# Round-by-round problems: a nanobody against a DUF503 domain-containing protein

The target is a bacterial DUF503 domain-containing protein. Every structure and every outcome below is computed, not measured: effects on binding are inferred from modelled complexes and how well their interfaces are rated.

Target sequence: MFIYCLEIHLALPCFSLKEKRGIVKSITGRARNRFNVSCAEVARQDNPRVAVLGFVTISPDKGLARTALERVEDWIYEEWPDVEITGEDISLV

Starting nanobody, the first current lead, numbered sequentially along the chain: QVQLVESGGGPVEAGGSLRLSCAASGRTSLIKTMAWFRQAPGKEREFLSVLSWSSGSTSIADSVKGRFTMSRDPAKITVYLQMNGLKPEDTAVYYCAAGRSNDDDDLDNPNYYPDWGQGTQVTVSS

Co-folded model of the target and the binder:
Amino acid sequence: MFIYCLEIHLALPCFSLKEKRGIVKSITGRARNRFNVSCAEVARQDNPRVAVLGFVTISPDKGLARTALERVEDWIYEEWPDVEITGEDISLV
Amino acid sequence: QVQLVESGGGPVEAGGSLRLSCAASGRTSLIKTMAWFRQAPGKEREFLSVLSWSSGSTSIADSVKGRFTMSRDPAKITVYLQMNGLKPEDTAVYYCAAGRSNDDDDLDNPNYYPDWGQGTQVTVSS
Repeated sequence: MFIYCLEIHLALPCFSLKEKRGIVKSITGRARNRFNVSCAEVARQDNPRVAVLGFVTISPDKGLARTALERVEDWIYEEWPDVEITGEDISLV
Repeated sequence: QVQLVESGGGPVEAGGSLRLSCAASGRTSLIKTMAWFRQAPGKEREFLSVLSWSSGSTSIADSVKGRFTMSRDPAKITVYLQMNGLKPEDTAVYYCAAGRSNDDDDLDNPNYYPDWGQGTQVTVSS
């Protein structure tokens, strides 16, 4: 059994926390529907210009767990072109 | 987000040689490894070879060792599979794959690779 975590850092085109919460909710809500992941905003909650999101997945196959999270990153890159990915880390838990 | 295009397949007589190419485009900075797999009809994908992009080092499956060699073009994001002494059992679709991690313990696992080409057919006749 393998558990992988993606920590992804985003720069947002937002000027208010209300705007940011809308984008973060859209990303995390859609990710839970599209992928086999649990996810949340995990840091920097009081800064409207950035978000740090965490995603986790479980699989009996190490490769499937890792590539599932790589596909989440690709999906964010493709679906939110105004959001910049400033850093990412995928690690075994 | 990484696109891979294989070429160089085709019909070849037993004992012959082919050189396959795989060119990468798109977000190529994500690439840490590139690999060759093949799939014969009704069989699972079989690992053939992997190259670490940073070191240029290669590993090759025992089943094709001595006949197949993997190499790269350092000027392009392109890898090659040189196949010599081809046999009818080498008939398969040959796939290029790109991985985003240098975890050496899992590089022969097709599930490790998020990006795949469409494949090129190699047909070896008697």

## Round 1: S101A, N109R and Y113E

Three replacements enter CDR3 of the binder together. S101A removes a small hydroxyl, N109R swaps a neutral polar side chain for a long positive one, and Y113E swaps an aromatic ring for a negative charge. Does the trio help?

Result: The predicted effect is strongly negative, and the current lead stays as it is. In the lead, the binder's S101 packs against the target's R66, N109 lightly touches D61 and G63, and Y113 lightly touches T67 and R71. With all three replacements the model no longer settles on a trustworthy placement, so no new contacts can be read. The loss belongs to the set; this round cannot say which replacement causes it.

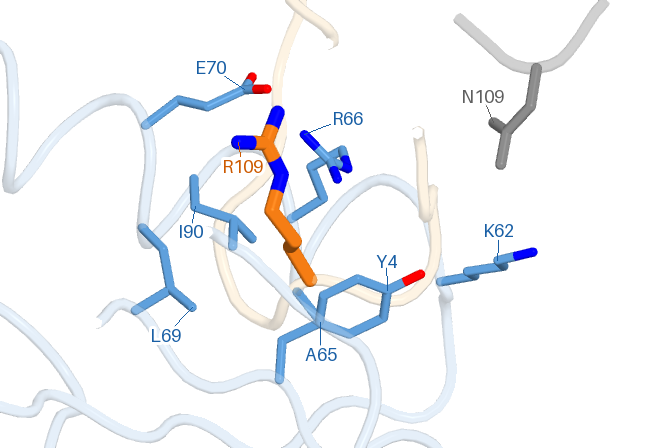
Close-up of N109R, laid onto the earlier design's pose, with the old side chain gray, the new one orange and target residues including K62, R66 and E70 blue. Dashes in these pictures mark polar contacts in a single prediction; a bond that most other predictions lack is treated as absent in the text.

## Round 2: L30R

Position 30 lies in CDR1 of the binder. The replacement trades a greasy leucine for a long, positively charged arginine. Is the charge worth having?

Result: L30R is a poorer predicted binder than the current lead, so leucine stays. L30 makes no steady contact with the target, whereas R30 forms salt bridges with the target's E73 and D74. Opposite charges meet, which should suit this acidic stretch of helix, yet the prediction falls. The contacts do not explain why, and the round is a reminder that a new salt bridge does not guarantee a better design.

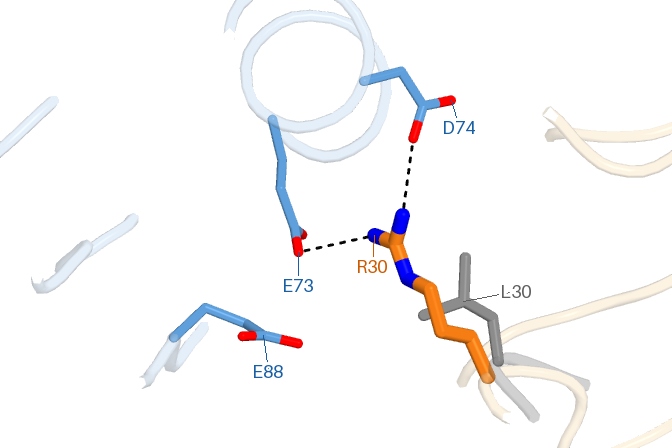
Close-up of L30R with the target's E73, D74 and E88.

## Round 3: S101A

Here one of the round 1 replacements is tried alone. Serine and alanine are similar in size, and the main difference is the lost hydroxyl. Can CDR3 spare it?

Result: On its own, S101A is predicted to weaken binding greatly, and it is not kept. S101 packs on the target's R66 in the lead; with A101 the predicted complex has no reliable arrangement to inspect. Losing a polar group beside a charged arginine may matter, but the contact is modest and does not account for so large a drop. What the round does show is that S101A is enough by itself to spoil the prediction in this version of the binder.

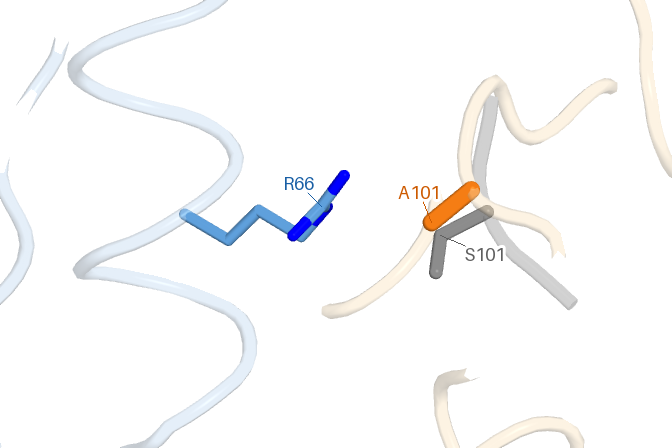
Close-up of S101A with the target's R66.

## Round 4: R27M

R27 is in CDR1. Methionine keeps a long, flexible side chain but carries no charge. Is length enough?

Result: The replacement is predicted to destabilize the complex badly, and R27 is retained. In the lead, R27 forms a salt bridge with the target's D74 and packs on Y77. M27 leaves the model without a dependable pose. The likely reason is the missing positive charge, since methionine has no way to answer an acidic partner.

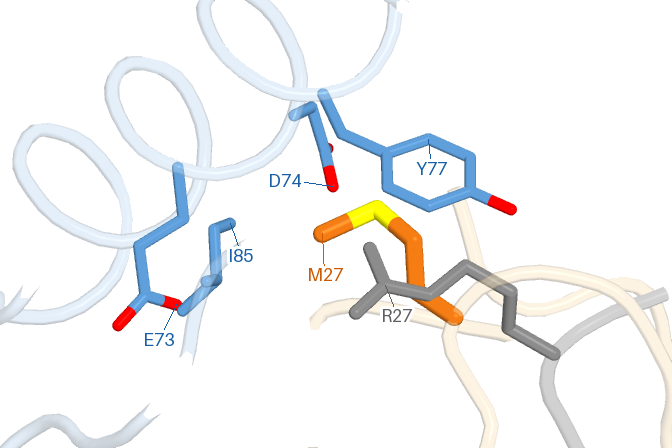
Close-up of R27M with the target's E73, D74, Y77 and I85.

## Round 5: R100N

R100 sits in CDR3. Asparagine is shorter and polar but neutral. Can a polar group stand in for a charged one?

Result: No; R100N is predicted to be very harmful, and the current lead is unchanged. R100 packs on the target's E70 and holds a salt bridge with D74, both acidic residues on a helix. Once asparagine takes its place, the binder's position on the target becomes uncertain. An inference that fits is that this spot needs a positive charge, not merely polarity.

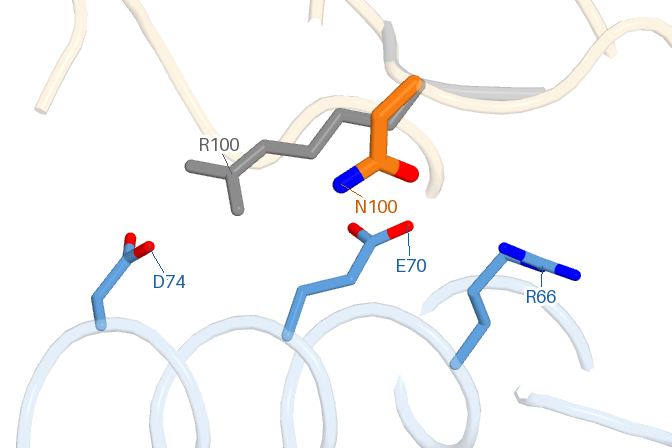
Close-up of R100N, laid onto the earlier design's pose, with the target's R66, E70 and D74.

## Round 6: R100A, S101G and D106S

Three CDR3 replacements arrive together, and each trims a side chain: arginine to alanine, serine to glycine, and aspartate to serine. How much trimming does the loop tolerate?

Result: The trio is a far poorer predicted binder, and none of it is carried forward. Before the change, R100 packs on the target's E70 and pairs with D74, S101 packs on R66, and D106 only grazes K62. Afterwards the modelled interface is too uncertain to read. Losing the charge at 100 is a plausible contributor, but this round does not separate it from the other two.

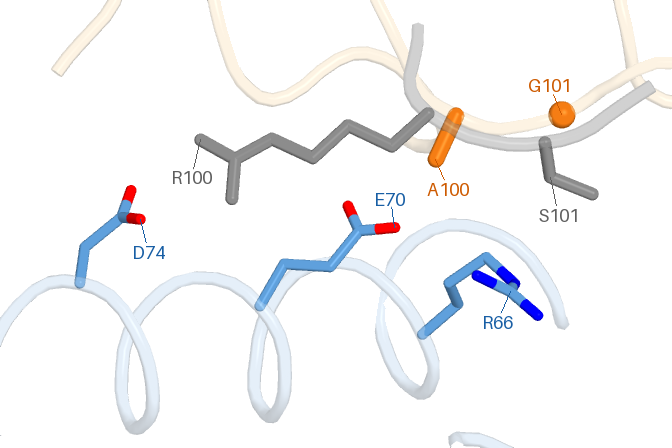
Close-up of R100A and S101G, laid onto the earlier design's pose, with the target's R66, E70 and D74.

## Round 7: P114L

P114 lies towards the end of CDR3. Leucine is also nonpolar, but it has a larger, more flexible side chain and frees the backbone from proline's ring. Does the extra bulk pay?

Result: P114L is predicted to strengthen binding, and it becomes part of the new current lead. P114 packs on the target's T67, and its backbone hydrogen-bonds to R71. L114 gives up that hydrogen bond but packs on T67, E70 and R71. Elsewhere, the binder's D105 gains a salt bridge with the target's K62. The wider nonpolar contact probably helps, though the new salt bridge may share in the gain.

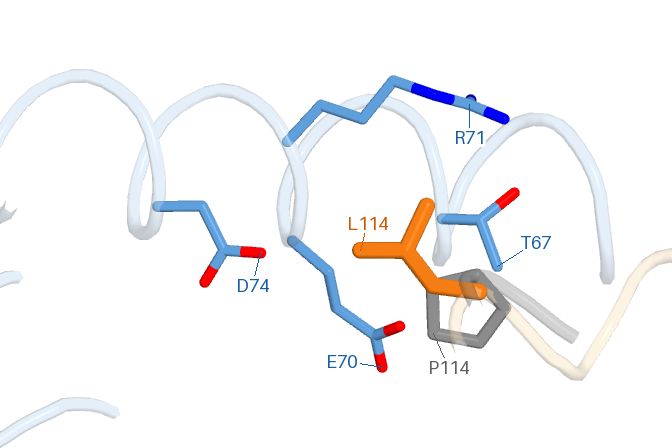
Close-up of P114L with the target's T67, E70, R71 and D74.

## Round 8: R100A

With L114 in place, arginine 100 of CDR3 is cut back to alanine, this time with no other replacement. Does the improved lead cope?

Result: It does not; the predicted effect is strongly negative, and R100 stays. The arginine still packs on the target's E70 and forms a salt bridge with D74. Alanine can offer neither its reach nor its charge, and the model loses a confident placement. That fits the earlier asparagine result at the same position.

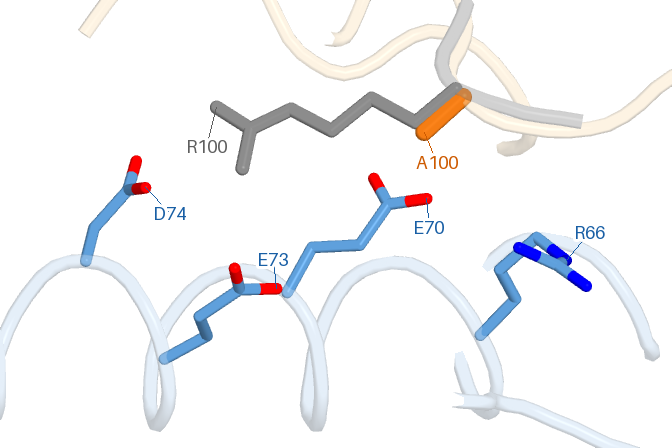
Close-up of R100A, laid onto the earlier design's pose, with the target's R66, E70, E73 and D74.

## Round 9: R100Y

Tyrosine is large and aromatic, with a hydroxyl at its tip. Can size and a polar tip replace arginine at CDR3 position 100?

Result: R100Y is predicted to weaken binding greatly, so the current lead keeps its arginine. The contacts at stake are the same: packing on the target's E70 and a salt bridge with D74. With Y100, no pose can be trusted. Bulk does not rescue the position, which again points to positive charge as the likely requirement.

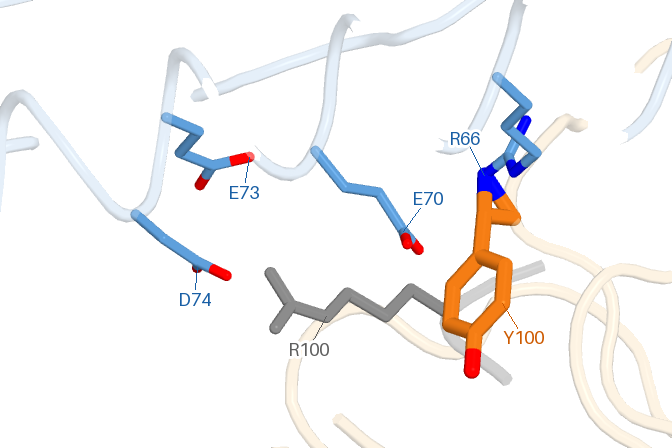
Close-up of R100Y with the target's R66, E70, E73 and D74.

## Round 10: R27F, L30F and S101L

Two CDR1 positions become phenylalanine, and CDR3 position 101 becomes leucine. All three replacements add or keep greasy character. Does this part of the target welcome it?

Result: The combination is predicted to be very harmful, and it is dropped. In the lead, R27 forms salt bridges with the target's E73 and D74 and packs on Y77; L30 lightly touches E73 and E88; S101 packs on R66. The changed design has no well-defined predicted interface. Nonpolar groups are a poor match for so many charged neighbours, which may be the reason, but the three effects cannot be told apart.

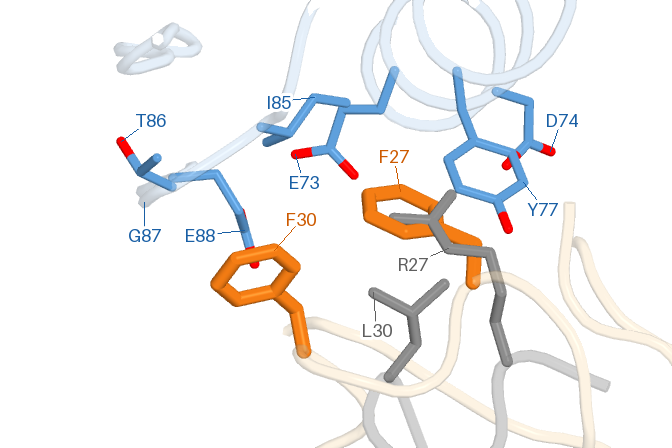
Close-up of R27F and L30F with target residues including E73, D74, Y77 and E88.

## Round 11: N109Q

At CDR3 position 109, glutamine keeps asparagine's amide but places it on a longer side chain. Is the same chemical group enough?

Result: Not here: N109Q is a poorer predicted binder, and asparagine stays. N109 hydrogen-bonds to the target's D61 in the current lead, while Q109 makes no steady contact. The backbone hydrogen bond from N111 to the target's T67 also disappears. The binder's D103 does gain a salt bridge with K62, but that does not make up the difference. The extra length probably suits this spot less well.

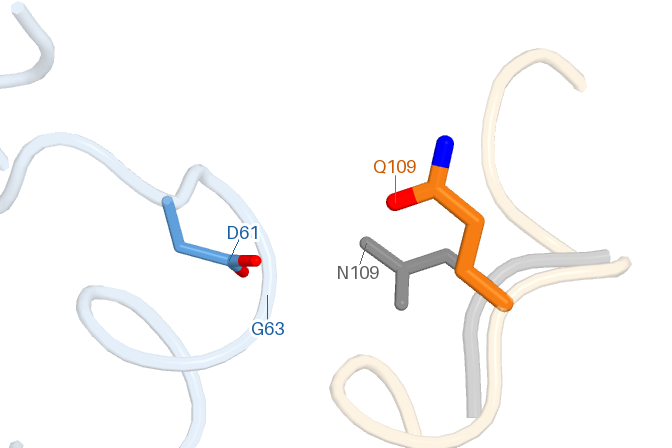
Close-up of N109Q with the target's D61 and G63.

## Round 12: N111G

N111 is another CDR3 asparagine. Glycine removes its side chain altogether. What does the loop lose?

Result: A great deal: the replacement is predicted to destabilize the complex severely, and N111 is kept. The asparagine hydrogen-bonds to the target's D61, packs on D61, G63 and L64, and makes a backbone hydrogen bond to T67. With G111 the model cannot place the binder confidently. A likely reason is that glycine has no side chain with which to make polar contact or fill the space.

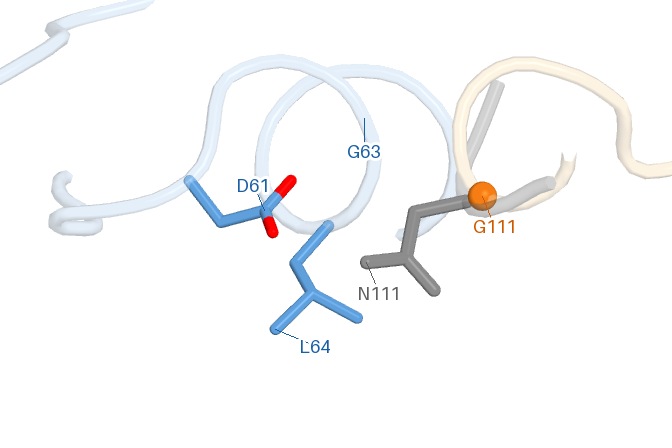
Close-up of N111G with the target's D61, G63 and L64.

## Round 13: Y112M

Next door, at CDR3 position 112, an aromatic tyrosine gives way to a flexible, nonpolar methionine. Is the ring needed?

Result: Apparently not, as the predicted effect is positive and Y112M joins the current lead. Y112 packs on the target's K62, G63 and R66; M112 keeps K62 and G63 but drops R66. Meanwhile, the backbone of R100 gains a hydrogen bond to R66, and the salt bridge to K62 passes from the binder's D105 to its D103. The smaller local contact does not itself explain the gain; the changes around it may.

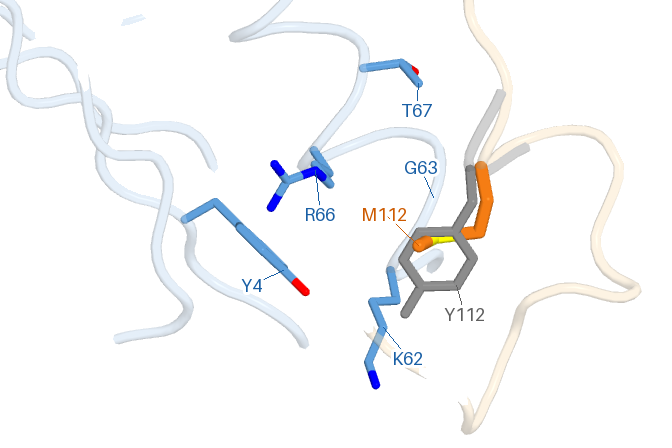
Close-up of Y112M with target residues including K62, G63, R66 and T67.

## Round 14: R100G, S101T and N109T

Three CDR3 positions change at once. Arginine 100 becomes glycine, while serine 101 and asparagine 109 both become threonine. Can the newer lead absorb this?

Result: The set is a far poorer predicted binder, and the lead stands. Beforehand, R100 packs on the target's E70, forms a salt bridge with D74 and makes a backbone hydrogen bond to R66. S101 packs on R66, and N109 hydrogen-bonds to D61. None of these contacts can be confirmed afterwards, because the predicted pose is unreliable. Loss of the arginine's charge fits the pattern at 100, but the threonines may also contribute.

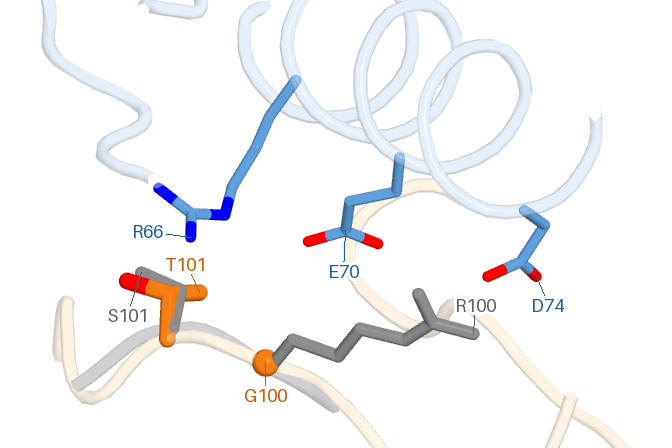
Close-up of R100G and S101T, laid onto the earlier design's pose, with the target's R66, E70 and D74.

## Round 15: L30R, S101A and L107P

L30R in CDR1 and S101A in CDR3 return, now together and on a changed lead. L107P joins them, putting a rigid proline into CDR3. Does the new setting alter the answer?

Result: Yes; the trio is predicted to stabilize the complex, and all three replacements are carried forward. L30 only brushes the target's E73, whereas R30 packs on E73 and forms salt bridges with E73 and D74. A101 packs on R66 as S101 did. Position 107 has no steady contact before or after, and the salt bridge to K62 moves back from D103 to D105. The added charge pairing at 30 may help, but the gain cannot be assigned to any one member.

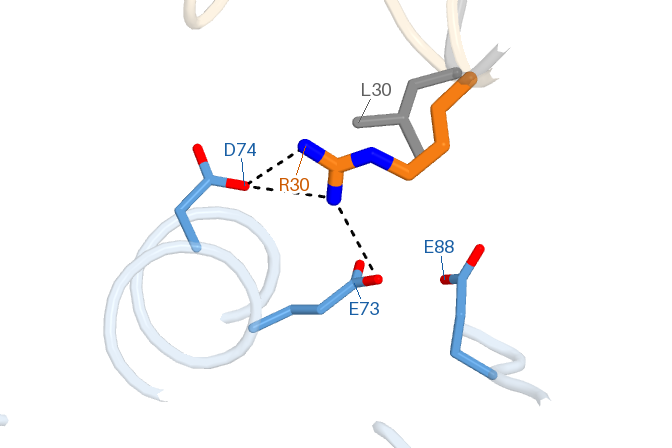
Close-up of L30R with the target's E73, D74 and E88.

## Round 16: N111F, Y113V and L114T

Three neighbouring CDR3 positions change character: polar asparagine to aromatic phenylalanine, tyrosine to smaller valine, and leucine to the more polar threonine. Is this stretch flexible about chemistry?

Result: The replacements are together predicted to be very harmful, and none is adopted. In the lead, N111 hydrogen-bonds to the target's D61, packs on D61, G63 and L64, and makes a backbone hydrogen bond to T67. Y113 lightly touches T67, and L114 packs on T67, E70 and R71. The altered design gives no firm pose. Swapping polar for greasy at 111 and the reverse at 114 may both hurt, but the round cannot divide the blame.

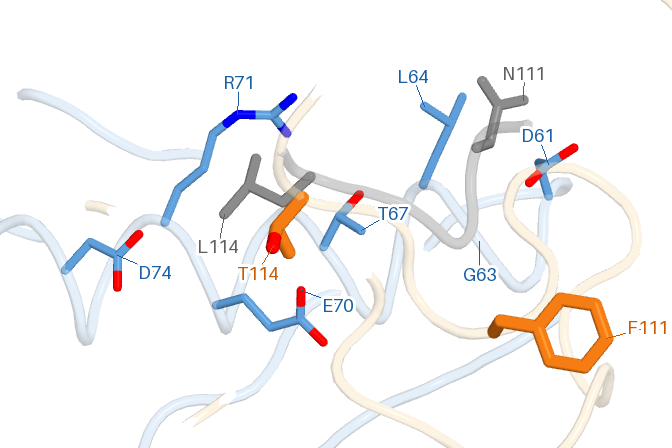
Close-up of N111F and L114T, laid onto the earlier design's pose, with target residues including D61, L64, T67, E70 and R71.

## The overall best design

The lead from round 15 is the overall best. It carries L30R, S101A, L107P, Y112M and P114L, and is predicted to be a far better binder than the starting nanobody.

Best design: QVQLVESGGGPVEAGGSLRLSCAASGRTSRIKTMAWFRQAPGKEREFLSVLSWSSGSTSIADSVKGRFTMSRDPAKITVYLQMNGLKPEDTAVYYCAAGRANDDDDPDNPNMYLDWGQGTQVTVSS

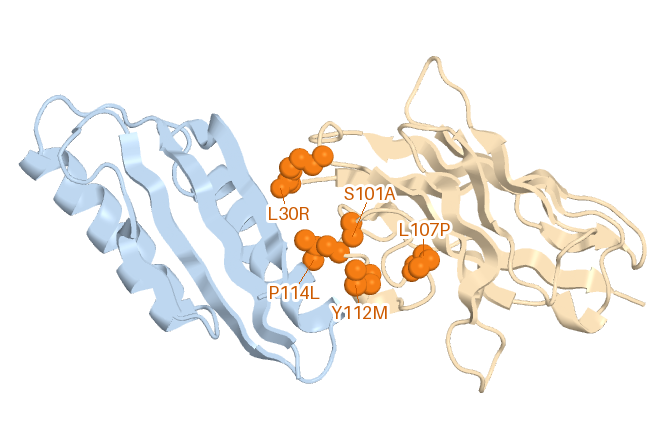
The whole final complex, with the target pale blue, the binder pale orange and the side chains that differ from the start shown as orange spheres.

## What this target wants from a binder

The predictions favor positive charge facing the target's acidic helix residues E70, E73 and D74. Binder position 100 is the clearest case: asparagine, alanine and tyrosine each fail alone, so keep arginine. Arginine is also favored at 27, where methionine fails alone and phenylalanine fails within a set. At 30 the advice is conditional, because arginine does worse in the starting design but belongs to a successful trio later.

Near the target's D61, the predictions favor asparagine at both 109 and 111. Glutamine at 109 is worse, and glycine at 111 is much worse. Other choices there fail only in combinations, so their own effects remain open.

Nonpolar side chains are favored at 112 and 114: methionine improves on tyrosine, and leucine improves on proline. Threonine at 114 appears only in a failed set. An acidic residue at 103 or 105 can pair with the target's K62, though neither position is tested directly.

Position 101 depends on its setting. Alanine is very harmful alone in the starting design, yet acceptable within the later trio. The separate roles of 106, 107 and 113 are unresolved.

Above all, avoid removing the arginines at 27 and 100 or the asparagine at 111, and retest a rejected replacement when the design around it has changed.